# Nanobody design against a PemK/MazF family toxin

The target is a bacterial type II toxin-antitoxin system toxin of the PemK/MazF family, a group known for cleaving RNA. The site spans several strands, their neighbouring loops and a short helical stretch. All structures and outcomes here come from computation, and no affinity has been measured.

Target: MLRKTKRKIVLAPFPFDDLSSDKIRPALRLTRIIGTHRQTVLAYITSKVPPSPLTSDLILDSSHPDFALTGLKITSTLRIHLLYTIANDHILRELGELPPAFDAEVDERLRSLFELAS

Starting nanobody: QVQLQESGGGLEQAGDSLRLSCAASGLTSDSAYMGWFRQAPGKEREFVAYIELRDNKRYYTNSVKGRFTISRDNAKNTVYLQMNSLKPEDTAVYYCARFEPIKGSNPFEFDIYWGQGTQVTVSS

Co-folded model of the target and the binder:
Amino acid sequence: MLRKTKRKIVLAPFPFDDLSSDKIRPALRLTRIIGTHRQTVLAYITSKVPPSPLTSDLILDSSHPDFALTGLKITSTLRIHLLYTIANDHILRELGELPPAFDAEVDERLRSLFELAS
Amino acid sequence: QVQLQESGGGLEQAGDSLRLSCAASGLTSDSAYMGWFRQAPGKEREFVAYIELRDNKRYYTNSVKGRFTISRDNAKNTVYLQMNSLKPEDTAVYYCARFEPIKGSNPFEFDIYWGQGTQVTVSS
């Protein structure tokens, strides 16, 4: 049985489907370091607030009293359906952490995304 | 358009030192970062070090802390990687990288521009 990992907000490469350039952006680290290849699963964070957010979107509102814990500078959207696996050594730095007030909302969105029993 | 030119690679023995240089040209933001990645044969390109040009904050991957130092010149056009106490596992192609902020995005979203790479080989 695995211990629940503290969710950090990190700066990391995000190879998008476009081959024109690599990008560096914030992401939420969801898992512990896994296996001999030392991998972890990240969820995408963007500064764009979609006009019709999906049920898997979580708005990290800059007006929230604990927003500063994230290390982000402006309201951002955590897109929980956009997951990717990265070697932990590719992470450039930690920016902050997910405020505890959002833990249950992330859990619910992950459970719903994967259609898991509550 | 940002252009990057690396120099200073070569063949060294374990324990030796080597200094890499990367000269940047083109329009550049002082909110940009510059740094170094490396790619060993059969491996993915990995982060080595970077410097925030606005604040001079420096970041290193764990395997090089205490051995490598990133720095820049006063004109902010050239970034250096001083590599001390070289090990055979440092053998790789070293790429200069510039992280340019994406206009209209949060300040932690960047496009990456790459140099051509310079070979560093460390024999035991």

Numbering is sequential along each chain, without an antibody scheme. Changed residues belong to the nanobody, and the partners they touch to the target. Each variant is compared with the parent, the best design up to that point.

## CDR3 and the face around L92

The first variant combines F108I, E109L and I112Q in CDR3. F108 packs against the target's P26, K73 and L95, E109 forms a salt bridge with R25, and I112 lies along D22 to I24. Predicted affinity falls sharply, and no reliable pose emerges. Losing an aromatic ring, a charge pair and a hydrophobic side chain together probably removes too much.

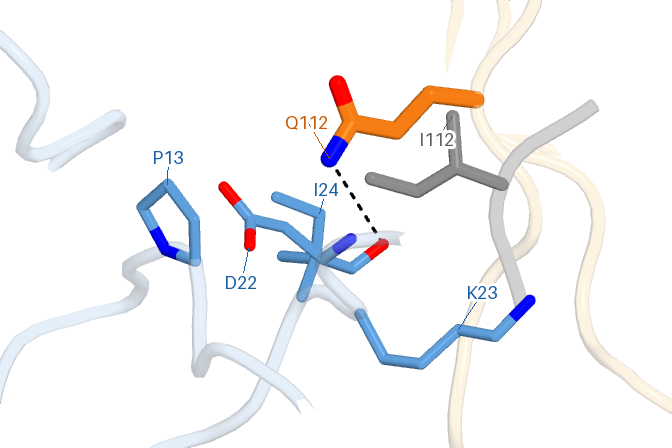
I112Q near the target's D22, K23 and I24, with the old side chain gray, the new one orange and target residues blue. Throughout, dashed lines are the polar contacts of just the one model drawn; some don't hold up in repeat predictions, and the text doesn't count them.

Y50H, F108Y and E109P alter a CDR2 contact with the target's L92 and the same two CDR3 contacts around R25 and P26. The set is predicted to be highly damaging, leaving the placement uncertain. Proline lacks the charge to pair with R25 and may distort the loop, though any of the three could be responsible.

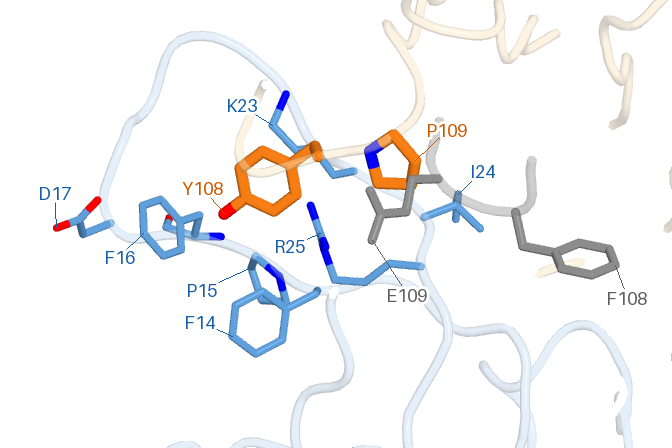
F108Y and E109P overlaid on the parent's pose, near the target's K23, I24 and R25.

K103P and S105T involve one residue with no steady contact and one that grazes the target's S47. This pair is predicted to be beneficial and joins the parent. T105 packs against S47, the nanobody's N106 gains hydrogen bonds to S47 and the K73 backbone, and framework T61 bonds to the target's D89 backbone. Proline makes no steady contact but may stiffen the loop.

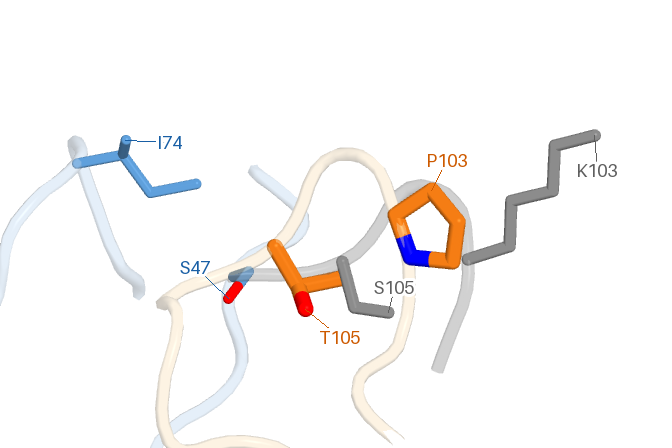
S105T and K103P with the target's S47 and I74.

Next come Y50E, F99Y and G104R. Y50 now both packs on L92 and hydrogen-bonds to R93, F99 also touches L92, and G104 brushes I74. The variant is predicted to bind far more weakly and has no dependable pose. More polar groups may suit L92 poorly, and arginine adds bulk and charge to a loop facing a basic surface.

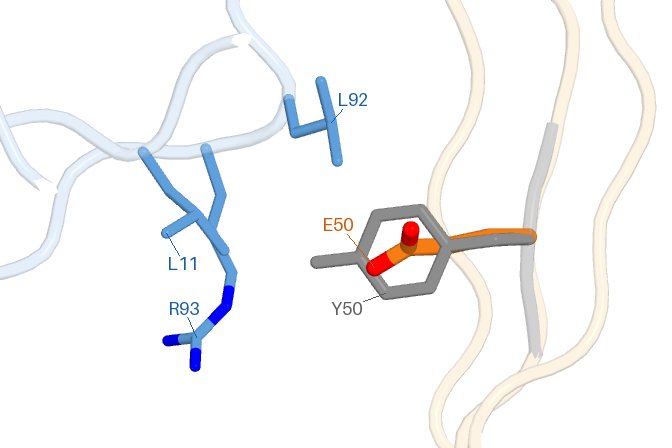
Y50E overlaid on the parent's pose, with the target's L11, L92 and R93.

F99V, N106V and F108Y change the L92 contact, an asparagine bonded to the target's S47, K73, I74 and S76, and a ring now resting against L11, P26, G71, L72 and L95. They are predicted to weaken binding greatly, and the complex cannot be modelled with confidence. Valine cannot make asparagine's side-chain hydrogen bonds, and a hydroxyl may fit badly in the largely nonpolar pocket.

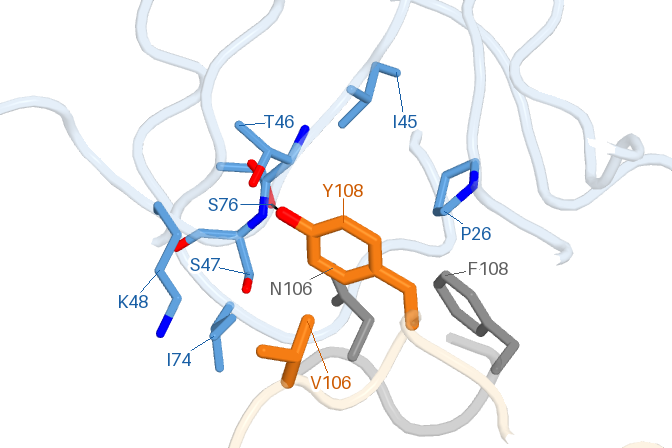
F108Y and N106V near the target's P26, S47, I74 and S76.

E109Y, F110I and I112N run along the target's D22 to P26 segment. E109 pairs with R25, while F110 and I112 pack on I24 and make backbone hydrogen bonds to I24 and D22, respectively. The result is predicted to be strongly deleterious, without a credible pose. Backbone pairing could survive such substitutions in principle, so lost charge and side-chain packing are the likelier causes.

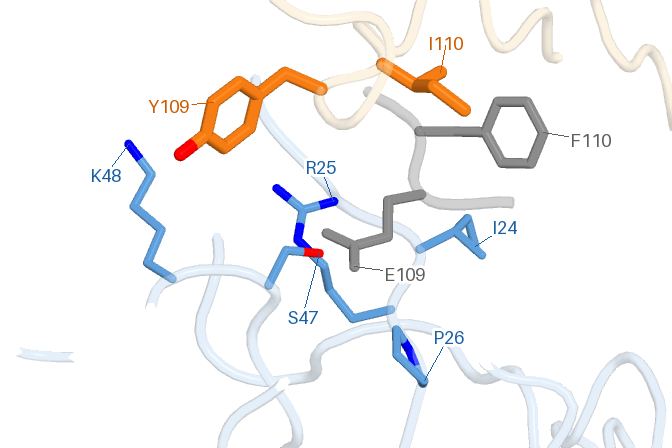
E109Y and F110I overlaid on the parent's pose, with the target's I24, R25 and P26.

## CDR3 beside R25 and K48

M34I, F99L and I102E change a CDR1 residue without steady contact, a ring on L92, and a side chain only just reaching R25. Predicted affinity rises, and all three are carried forward. E102 forms salt bridges with both R25 and K48, L99 packs on I24, and framework W114 gains a hydrogen bond to the target's D22. An acid between two basic residues is the most plausible source of the gain, although no variant isolates it.

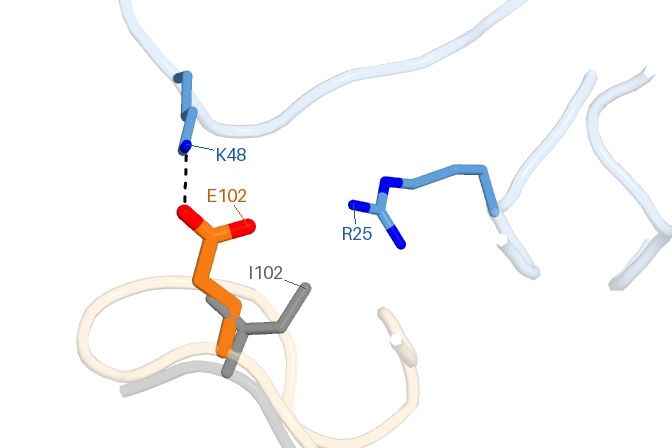
I102E with the target's R25 and K48.

In the following variant, A32D, T105L and I112V are combined. A32 has no steady partner, T105 now only skims S47, K48 and I74, and I112 lines D22 to I24. The combination is predicted to be advantageous and becomes the parent. L105 packs on K48, V112 keeps isoleucine's contacts, and D32 has no steady contact. The nanobody's E109 gains a hydrogen bond to T46, while its D111 loses a salt bridge to R25. Leucine may help by covering the aliphatic stem of the lysine.

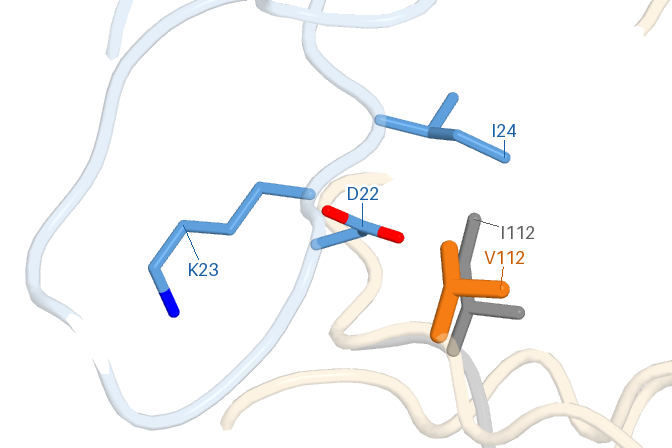
I112V with the target's D22, K23 and I24.

D55N and E100K, both at positions without steady contacts, accompany F110Y, whose phenylalanine packs on I24 and bonds through its backbone to I24 and R25. This variant is predicted to bind more weakly. Y110 keeps those interactions and the other two gain none, so contacts do not explain the drop. A more positive nanobody may be less suited to this basic site.

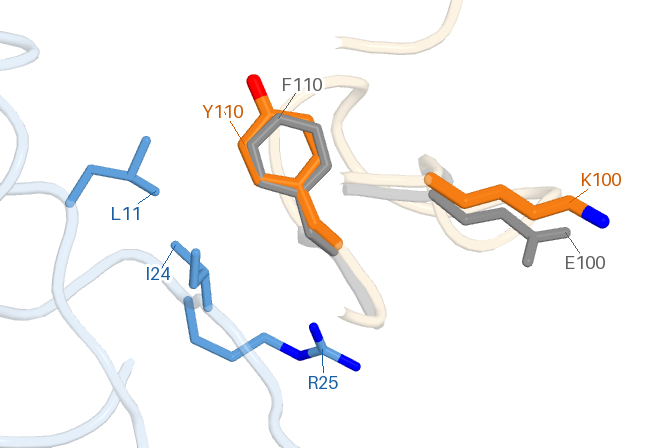
F110Y and E100K with the target's L11, I24 and R25.

## CDR2 and the CDR3 loop near K48

Y50H, L105F and F110Y replace the tyrosine on L92 and R93, the leucine on K48 and the ring on I24. Predicted affinity falls steeply. H50 still packs on L92 but loses the hydrogen bond to R93, F105 stays on K48, and Y110 also reaches L11. The nanobody's N106 loses its bonds to K73, I74 and S76, suggesting that the bulkier residue next to it shifts the loop.

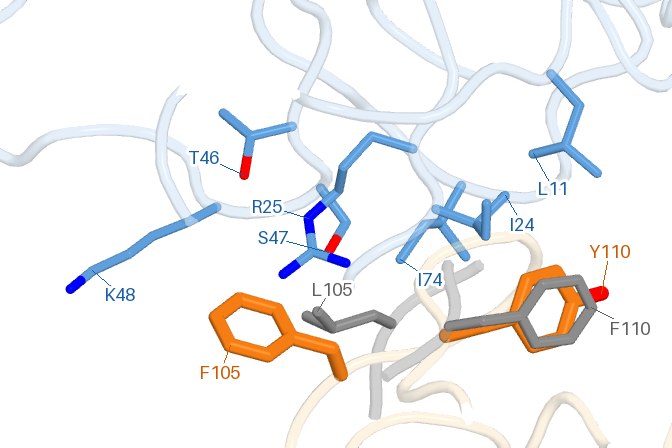
F110Y and L105F near the target's L11, I24 and K48.

Y59F, L105T and F108L affect packing on R93, on K48 and in the pocket of L11, P26, L72 and L95. Together they are predicted to be very damaging. F59 and T105 keep their partners, but L108 touches only L95, and the nanobody's E109 loses its salt bridge to R25. Leucine probably underfills the pocket and loosens the adjacent loop.

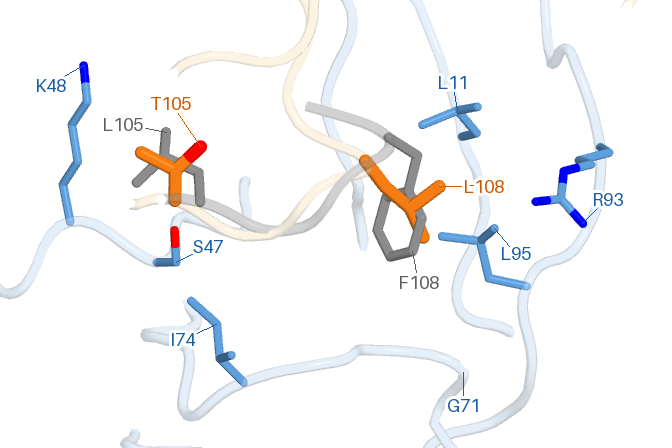
F108L and L105T near the target's L11, K48 and L95.

With Y59E, L105D and V112I, the old contacts are R93, K48 and the D22 to I24 segment. The variant is predicted to bind much more weakly. E59 forms no salt bridge with R93 and only grazes L92, D105 moves to I74, and the nanobody's N106 loses bonds to S47, K73 and I74. I112 keeps valine's contacts and was present in earlier parents, so the two acids are the likelier cause, apparently giving up packing without finding a charge partner.

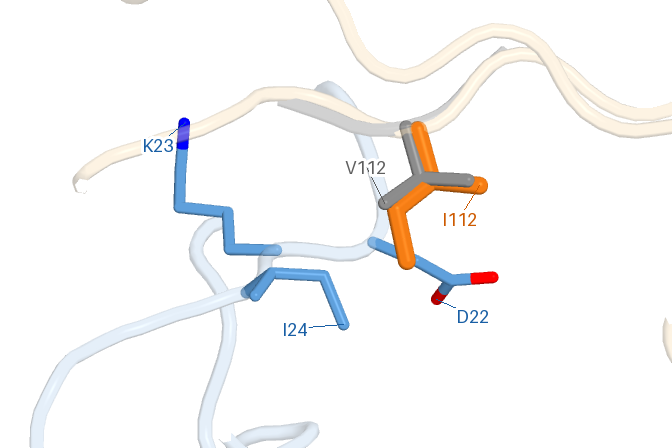
V112I with the target's D22, K23 and I24.

Y50R, G104L and L105F enlarge or recharge residues that contact L92 and R93, brush I74, and pack on K48, respectively. The set is predicted to be severely deleterious, and no trustworthy pose remains. Arginine would bring a like charge toward R93, and the loop may need glycine's flexibility.

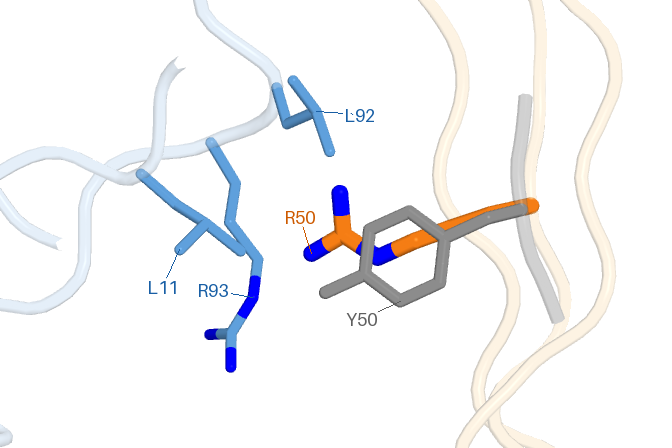
Y50R overlaid on the parent's pose, with the target's L11, L92 and R93.

## The K73 loop, R93 and the edge at I24

N106Q, P107Q and V112Y change the asparagine bonded to S47, K73, I74 and S76, the proline against K73, and the valine along D22 to I24. They are predicted to weaken binding drastically, with the pose unresolved. Glutamine keeps the amide but may be too long for this network, while losing proline could relax the turn and tyrosine could crowd the backbone pairing.

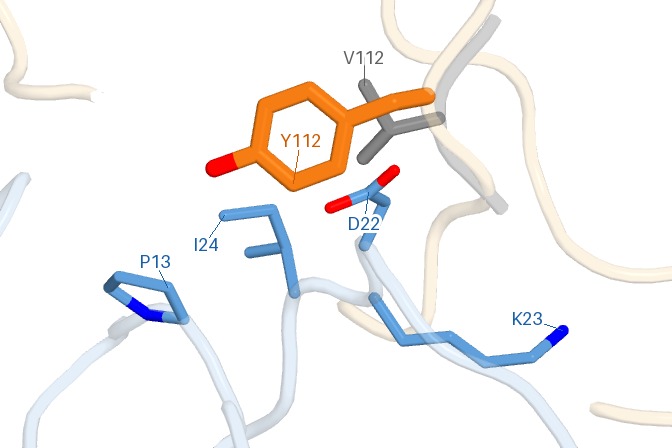
V112Y with the target's P13, D22, K23 and I24.

Y50R, L105Q and F108V take hydrophobic surface away from L92, K48 and the pocket around P26. Predicted affinity falls a long way, and the nanobody cannot be placed reliably. Valine is probably too small for the pocket, and arginine again risks repulsion from R93.

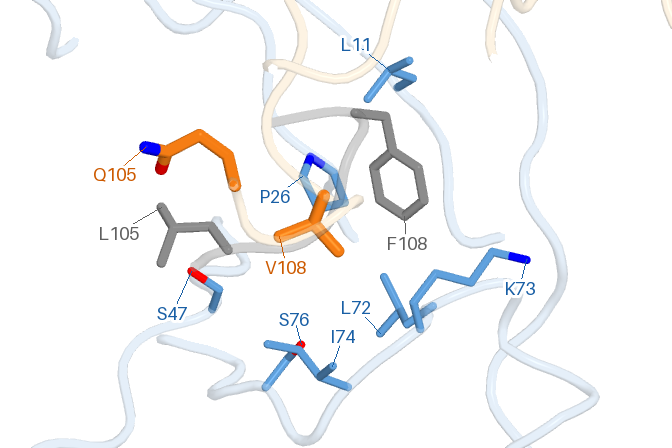
F108V and L105Q near the target's L11, P26, S47 and L72.

Y59R and L105V replace side chains that pack on R93 and K48. The pair is predicted to be deleterious. Both contacts persist, but R59 puts a positive charge beside R93, which also loses its hydrogen bond from the nanobody's Y50. N106 in CDR3 loses bonds to S47 and K73. Repulsion and a shifted loop may both contribute.

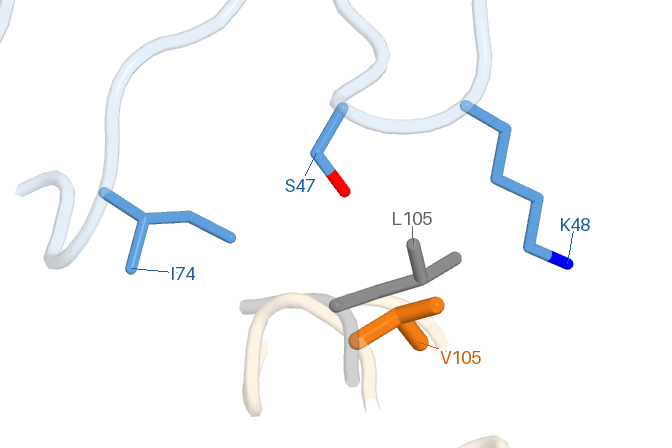
L105V with the target's S47, K48 and I74.

S31K and Y33A, at CDR1 positions without steady contacts, come with F110Y, at the ring on I24. This variant is predicted to bind more tightly and is kept. Y110 retains phenylalanine's contacts, K31 and A33 have no steady partners, and the nanobody's N106 loses one hydrogen bond to S47. The contacts offer no explanation, and F110Y also appears in two unfavorable variants, so it cannot simply take the credit.

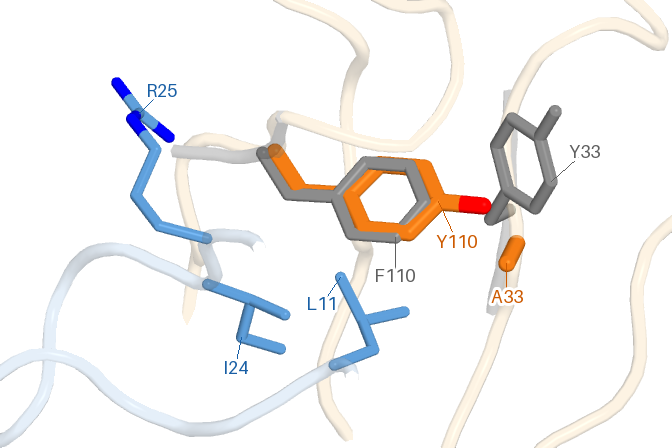
F110Y and Y33A with the target's L11, I24 and R25.

## What the target wants

The best design carries S31K, A32D, Y33A, M34I, F99L, I102E, K103P, S105L, F110Y and I112V. It has a confidently modelled interface and is predicted to bind far more tightly than the start.

Final nanobody: QVQLQESGGGLEQAGDSLRLSCAASGLTSDKDAIGWFRQAPGKEREFVAYIELRDNKRYYTNSVKGRFTISRDNAKNTVYLQMNSLKPEDTAVYYCARLEPEPGLNPFEYDVYWGQGTQVTVSS

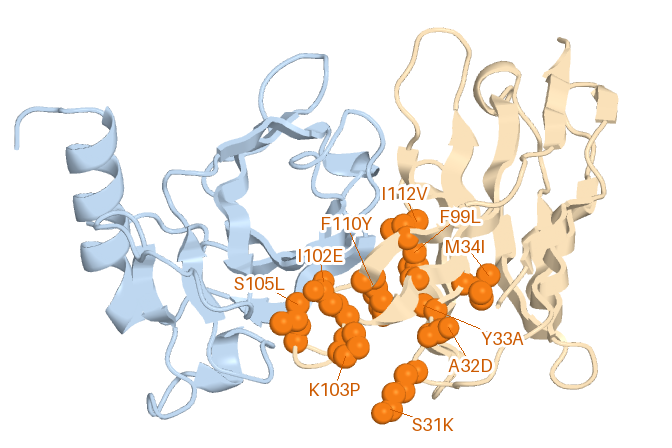
The final complex, with the target pale blue, the nanobody pale orange and side chains that differ from the start as orange spheres.

The predictions favor a CDR3 that pairs its backbone with the target's D22 and I24, using an aromatic residue at 110 and valine or isoleucine at 112. The nanobody's F108 fills the pocket of L11, P26, L72 and L95, and N106, next to P107, hydrogen-bonds to the S47 and K73 loops. Acids at 102, 109 and 111 meet the target's K23, R25 and K48, while leucines at 99 and 105 cover I24 and the stem of K48. On the other flank, the nanobody's F47, Y50, E52 and Y59 supply aromatic packing and a counter-charge for L92 and R93.

Because changes come in groups, the warnings apply to combinations. Every variant replacing Y50, Y59, N106, F108 or E109 is predicted to lose affinity. The models argue against placing positive charge beside R93, shrinking the ring at 108, or trading packing for an acid that has no basic partner within reach.